The target was a DUF551 domain-containing protein from Paenibacillus, with this sequence: MIEWRKYDPTDRSIPSHVDHIVTNGRNTLIAQHASIPGKGKYGWRINNALIPWVTHWSPINKPGEEEA

The starting binder was a nanobody, numbered sequentially along its chain: QVQLVESGGGSVQAGGSLRLSCAASGRLSSNYLMAWFRQAPGKERENVAVINWNGDRTYYAESVKGRFTISRDNAKNTVYLQMNSLKPEDTAVYYCAAIGFYYSGGYYARQGTYWGQGTQVTVSS

Predicted complex (target, then binder):
Amino acid sequence: MIEWRKYDPTDRSIPSHVDHIVTNGRNTLIAQHASIPGKGKYGWRINNALIPWVTHWSPINKPGEEEA
Amino acid sequence: QVQLVESGGGSVQAGGSLRLSCAASGRLSSNYLMAWFRQAPGKERENVAVINWNGDRTYYAESVKGRFTISRDNAKNTVYLQMNSLKPEDTAVYYCAAIGFYYSGGYYARQGTYWGQGTQVTVSS
């Protein structure tokens, strides 16, 4: 079961550079919350490319399911 | 392995239209979303449109909504971006991406992301 958390861009407690599930209710991806030094604010990213549509996120909770 | 090749970029006057194509070589599965990203000079690469495998779920960034349309032809293994009412701020390198994600019953599997090499779109006033 996915426990969705509403994305608040001011939330400083979101772990950075860690894979999370992100969604806008229509599309769901795995992305990381991160900033790029010298480029701007924290945001959700895939390979540093910005995903500007995220409304909700969830931790990935399965031990050993990380990409090898 | 999968290669993505973009085409259809070029120069156009403001108000004009372009259609980008993204041909995939190799096998993609239904677990892949197709997307268009763009990177303008001095800006970070950002997503502008997404389409799922079946083509019935799409997303558009607010800056392009109503002007751009993403579509796909799975028989040709090709994704399109129809760009209408182009503005100078649409000037960017446009990248096609195939983004893999699998989720079932509380279990996750990350699949890789494939990127094209990009196609330049230039919109002059």
């Amino acid at each position: 079961m996915i426990e969705w958390r509403k994305y608040d861009p001011t939330d400083r407690s979101i772990p950075s550079h860690v894979d999370h599930i992100v969604t806008n209710g229509r599309n769901t991806l795995i992305a990381q919350h991160a900033s790029i030094p010298g480029k701007g604010k924290y945001g959700w990213r895939i390979n540093n490319a910005l995903i500007p549509w995220v409304t909700h996120w969830s931790p990935i909770n399965k031990p050993g399911e990380e990409e090898a | 392995q999968v290669q993505l090749v973009e085409s259809g970029g070029g120069s156009v006057q403001a108000g004009g239209s372009l259609r980008l194509s993204c041909a995939a070589s190799g096998r993609l599965s239904s677990n892949y979303l197709m997307a268009w990203f763009r990177q303008a000079p001095g800006k970070e690469r950002e997503n502008v449109a997404v389409i799922n495998w079946n083509g019935d779920r799409t997303y558009y960034a607010e800056s392009v909504k109503g002007r751009f349309t993403i579509s796909r032809d799975n028989a040709k293994n090709t994704v399109y971006l129809q760009m209408n009412s182009l503005k100078p701020e649409d000037t960017a390198v446009y990248y096609c991406a195939a983004i893999g994600f699998y989720y079932s019953g509380g279990y996750y599997a990350r699949q890789g992301t494939y990127w094209g090499q990009g196609t330049q779109v230039t919109v002059s006033s």

Every structure and binding effect described here was predicted by computation, and none was measured.

In the first round, upon T58→V in the binder's CDR2 and F101→L in its CDR3, the complex was predicted to form more readily. The starting design had no convincing placement on the target, but this variant found one. The backbone of V58 hydrogen-bonded to target R26, and L101 rested against target T28 and I30, a plausible home for an aliphatic side chain. Either substitution could have been responsible, and both were carried forward.

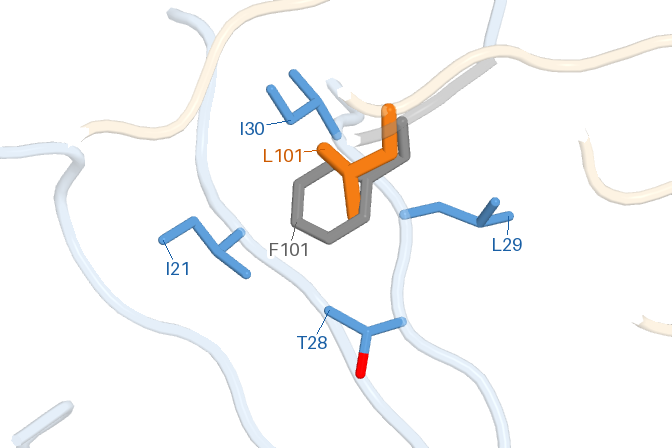
F101→L is shown beside target I21, T28, L29 and I30, with the old side chain gray, the new one orange and the target's residues blue. Here and below, any dashes link polar atoms that lie close in one sampled model; the text goes by what most predictions agree on, which may be fewer bonds.

Next, a variant with R57→T in CDR2 and Y107→F in CDR3 was set against the best design so far, and its predicted binding was far inferior. R57 had lain against target R26, and Y107 against target K62 and P63. The variant could not be placed reliably, so the cost may have come from shortening the arginine, removing the tyrosine's hydroxyl, or both.

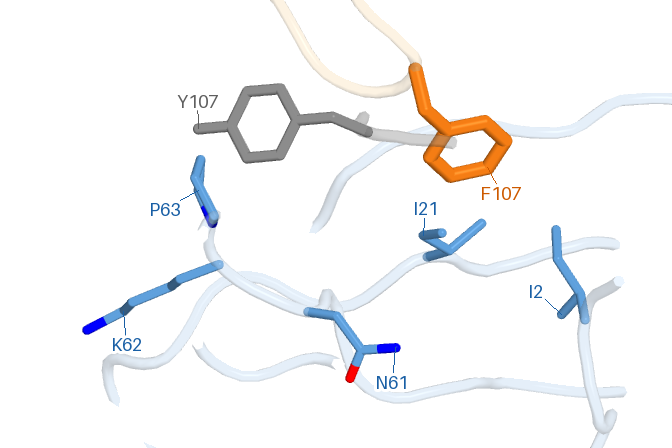
Y107→F is shown with target I2, I21, N61, K62 and P63.

When the binder carried Y59→L and L101→T, its predicted affinity fell sharply. Y59 had packed against target W53, and L101 against target T28 and I30, but now no dependable arrangement emerged. A small, polar threonine might have covered that isoleucine poorly, although the aromatic ring at 59 disappeared at the same time.

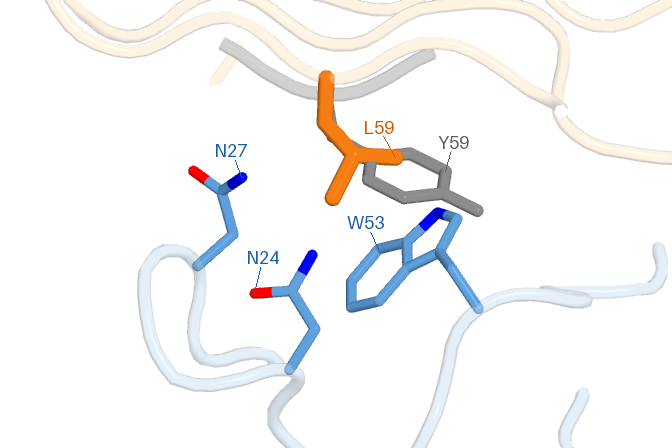
Y59→L appears alongside target N24, N27 and W53.

Round four, R57→T with I99→R, amounted to a large downgrade to modelled binding. Besides altering the partner of target R26, it put a charge on a CDR3 residue that had nestled against target L29 and I46. Those hydrocarbon side chains offered nothing to compensate a charge, which may partly explain why the binder no longer settled into a clear position.

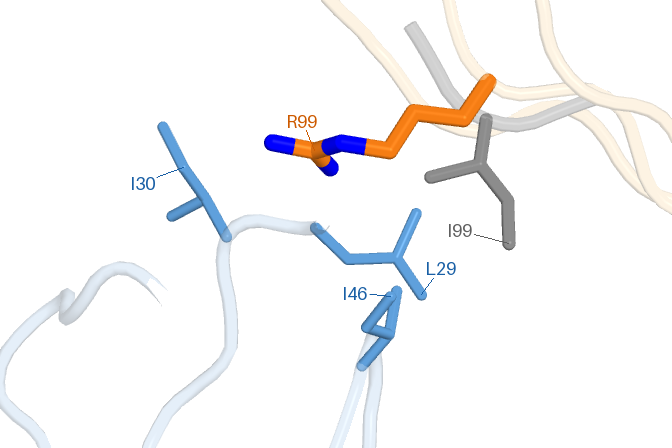
I99→R is laid onto the earlier design's pose, near target L29, I30 and I46.

With Y59→L and G105→S in place, the target was predicted to be engaged worse than by the best design so far. G105, in CDR3, had only grazed target P63, while Y59 had leaned on target W53. The new complex was too uncertain to interpret. Leucine at 59 had now featured in two setbacks, though never alone.

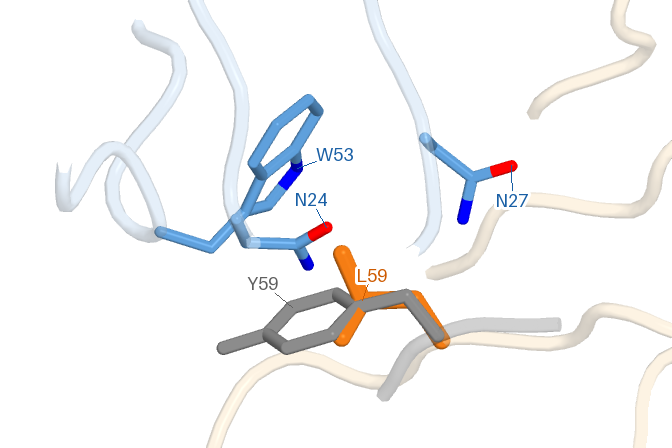
Target N24, N27 and W53 are drawn around the binder's Y59→L.

The variant with L33→M in CDR1 and Q111→G in CDR3 gained predicted affinity. Methionine lay against target L29 just as leucine had, and position 111 made no lasting contact with the target before or after. The contacts therefore did not explain the gain or show which substitution mattered. Both were kept, joining V58 and L101.

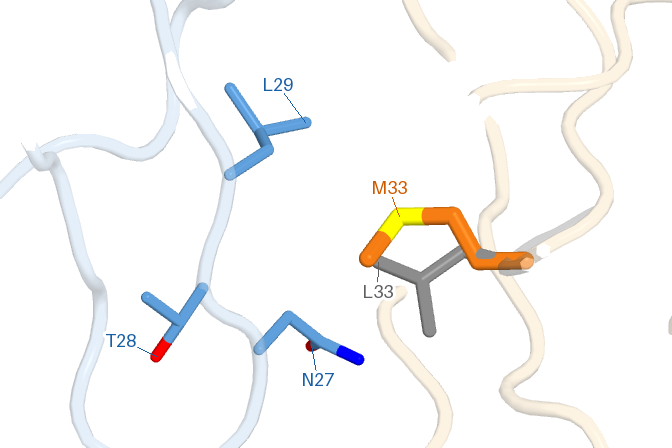
L33→M is shown with target N27, T28 and L29.

Upon R57→E and Y108→L, the modelled complex formed far less readily. R57 had been touching target R26 and hydrogen-bonding through its backbone to target N27, while Y108, in CDR3, had covered target I2 and I21. One might have expected glutamate to pair with the target's arginine, but this combination yielded no credible binding geometry.

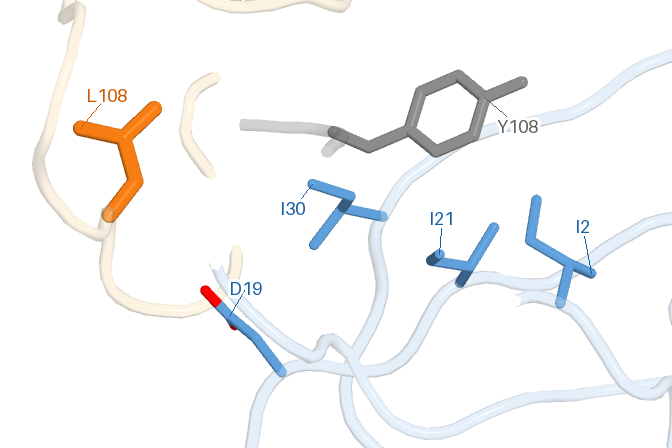
Y108→L is overlaid on the earlier design's pose, beside target I2, D19, I21 and I30.

In round eight, the R57→W and G105→F variant was compared with the best design so far, and its computed binding proved much poorer. R57 had adjoined target R26 and N27, whereas G105 had no regular partner. The binder's placement became uncertain, perhaps because a bulky ring was hard to accommodate at one site or both.

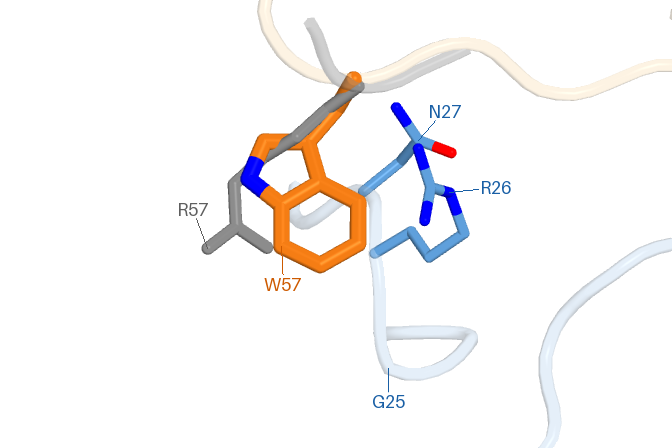
R57→W is laid onto the earlier design's pose, next to target G25, R26 and N27.

When the binder carried R57→S and A109→V, its expected affinity fell. Serine only brushed target R26 and N27, where arginine had provided packing and a backbone hydrogen bond, and binder V50 also lost its contact with N27. In CDR3, V109 skimmed target I30 much as alanine had. The contacts thus suggested that the shorter side chain at 57 was the costly one, although the pairing left that unproven.

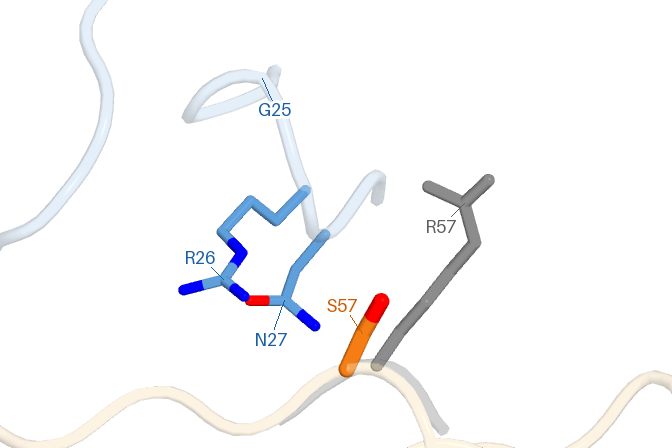
R57→S appears with target G25, R26 and N27.

G105→M, made alone, was a neutral substitution for predicted binding. Neither residue held a steady contact with the target, though elsewhere binder E44 picked up one with target L50. This position evidently had room for a long, flexible side chain but little use for it, and the glycine stayed.

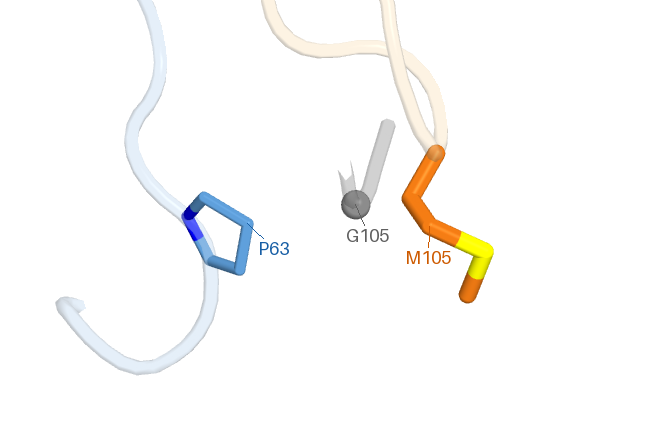
G105→M is shown with target P63.

With R57→Q and Y108→R in place, the modelled binder engaged the target far worse than the best design so far did, and had no well-defined position. Glutamine removed the charge from the residue beside target R26 and N27, while arginine brought one to the site facing target I2 and I21. That hydrophobic patch seemed a poor setting for arginine, but the two effects could not be separated.

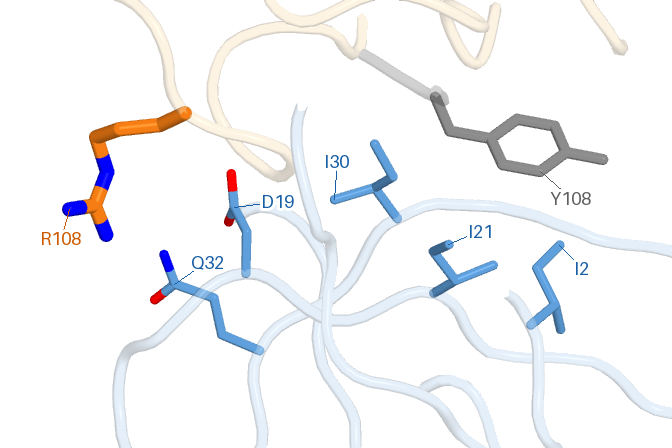
Y108→R is overlaid on the earlier design's pose, among target I2, D19, I21, I30 and Q32.

The Y108→H variant lost a great deal of predicted affinity. Here a single substitution was enough to leave the binder without a reliable placement. Histidine retained an aromatic ring, but a smaller and more polar one, so target I2 and I21 probably favored the broad face of tyrosine. That reading also fitted the earlier variants carrying leucine and arginine there.

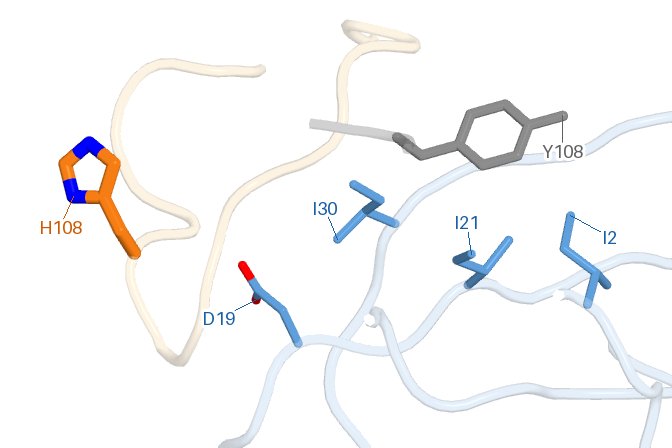
Y108→H is laid onto the earlier design's pose, with target I2, D19, I21 and I30.

Upon Y59→T, in round thirteen, the complex was predicted to form more readily. Tyrosine had simply packed against target W53. Threonine preserved that contact and added hydrogen bonds to target N24 and N27, plus one from its backbone to N27. Binder V50 also reached target W53, and binder E44 met target L50. A compact side chain with a hydroxyl near the backbone apparently suited these asparagines, offering bonds that leucine's side chain could not. T59 was carried forward.

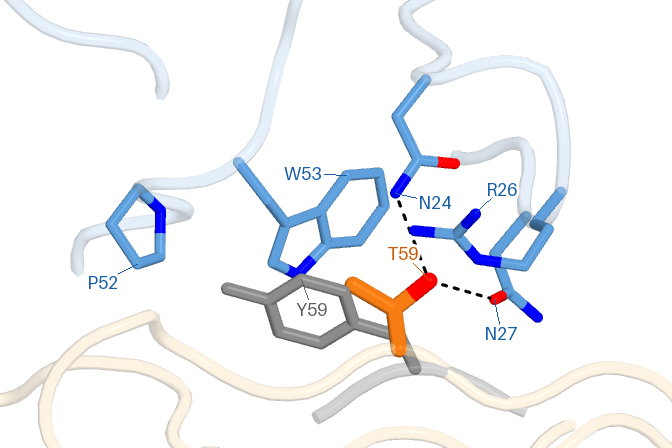
Y59→T is shown among target N24, R26, N27, P52 and W53.

The M33→K variant was set against this updated design, and its predicted binding was about the same. Methionine's contact with target L29 gave way to lysine lying along target N27 and hydrogen-bonding to the backbone of target T28. Meanwhile, binder R57 and T59 lost their backbone hydrogen bonds to N27. Gains and losses may have cancelled, and M33 was retained.

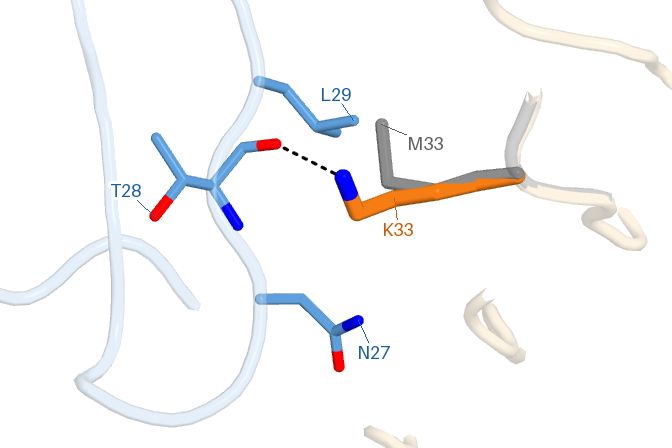
M33→K appears beside target N27, T28 and L29.

When the binder carried R110→Y in CDR3, its computed affinity held steady. Arginine had formed a salt bridge with target D19 and touched target I30. Tyrosine gave up the bridge but spanned target I30 and I46, and binder F37 also reached I46. Extra hydrophobic contact seemed to make up for the lost charge pair, but with no clear advantage, R110 stayed.

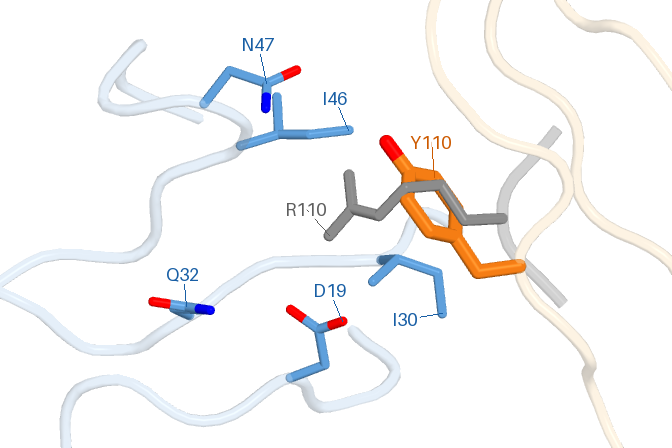
R110→Y is shown with target D19, I30, Q32, I46 and N47.

Together, I99→L and Y108→N were a downgrade to predicted binding. Leucine maintained the contacts with target L29 and I46, but asparagine let go of target I2, I21 and T28, which tyrosine had covered. Nearby, binder Y107 lost target K62, and binder R110 lost target I30. This pointed toward position 108, whose ring may also have braced its neighbours, though a contribution from L99 could not be excluded.

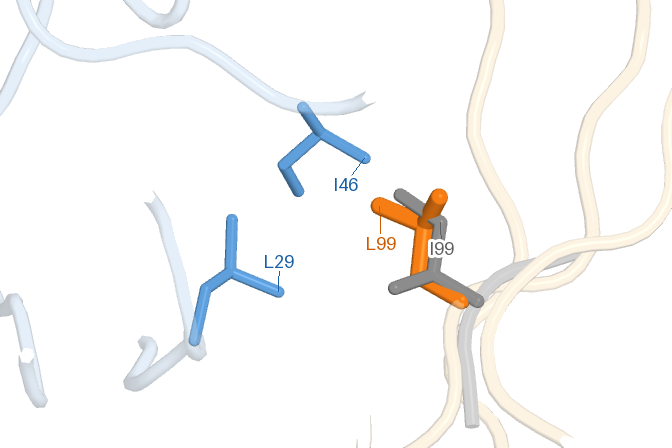
I99→L is drawn with target L29 and I46.

With N52→L in CDR2, the target was predicted to be engaged less well than by the best design so far. Both residues made only glancing contact with target N27. Binder M33 gained a contact with that asparagine, but binder R57 lost its backbone hydrogen bond to it. N52 may therefore have helped indirectly, by supporting the shape of the loop, and it was left in place.

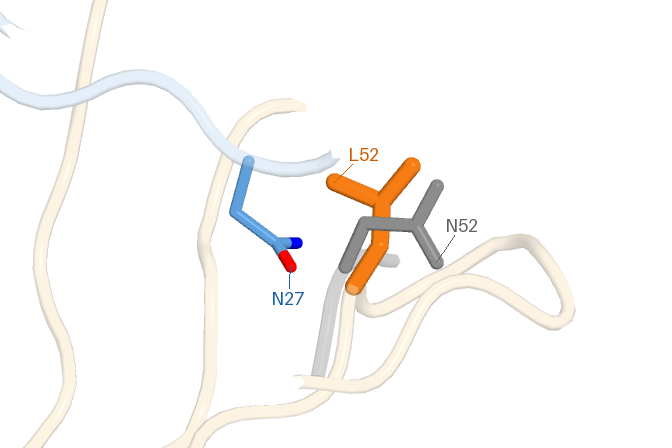
N52→L is shown next to target N27.

The I99→V variant roughly kept the predicted affinity of the best design so far. Although a carbon smaller, valine still reached target L29 and I46, and binder F37 gained a contact with I46. Either branched hydrophobic residue seemed adequate, and the isoleucine was retained.

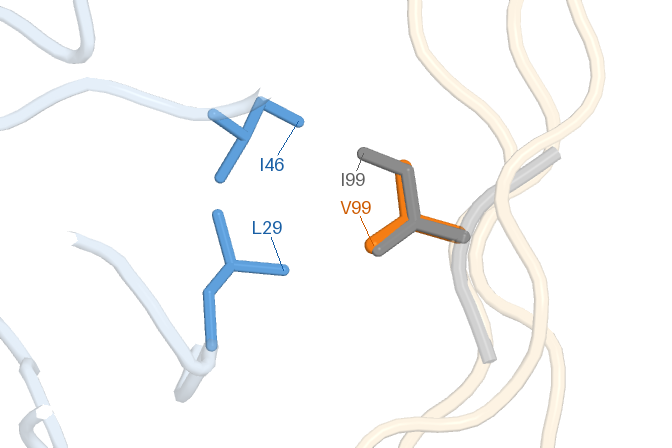
I99→V appears with target L29 and I46.

The best design overall came from round thirteen and carried L33→M, T58→V, Y59→T, F101→L and Q111→G. It was predicted to bind far better than the starting design, with moderate confidence in the modelled interface. Its sequence was: QVQLVESGGGSVQAGGSLRLSCAASGRLSSNYMMAWFRQAPGKERENVAVINWNGDRVTYAESVKGRFTISRDNAKNTVYLQMNSLKPEDTAVYYCAAIGLYYSGGYYARGGTYWGQGTQVTVSS

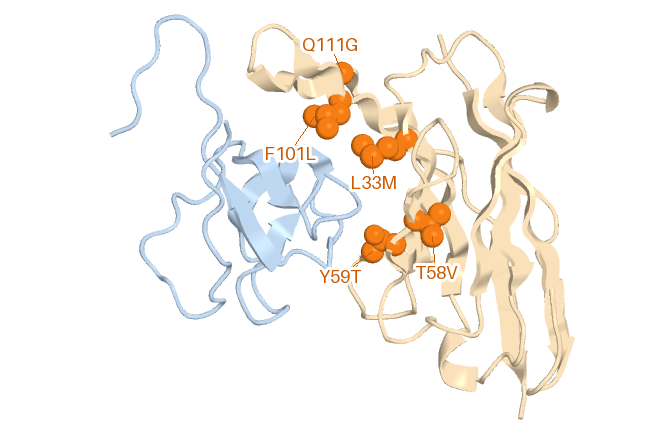
The whole final complex is shown with the target pale blue, the binder pale orange and the side chains that differ from the start as orange spheres.

So what did this target want from a binder? In CDR3, the predictions favored matching its hydrophobic patches: tyrosine at 108 over target I2, I21 and T28, and isoleucine or valine at 99 against target L29 and I46. Leucine at 101 met target T28 and I30, and tyrosine at 107 met target N61 through P63, though neither was tested alone. Position 110 accepted either arginine's salt bridge or tyrosine's packing.

In CDR2, the predictions favored hydrogen bonding to the target loop bearing N24, R26 and N27. Threonine at 59 had the clearest support, alongside asparagine at 52 and backbone bonds from R57 and V58. In CDR1, methionine and lysine served about equally at 33. The unchanged framework contributed too, with binder R45 and N47 bonding backbone to backbone with target L50, binder F37 and W115 covering target A49, and binder E44 forming a salt bridge with target R45.

The predictions argued against replacing Y108 or putting leucine at 52. Less directly, because these substitutions always had a partner, they also disfavored replacing R57, or introducing leucine at 59, arginine at 99 or threonine at 101. Adding bulk at 105 brought no predicted benefit.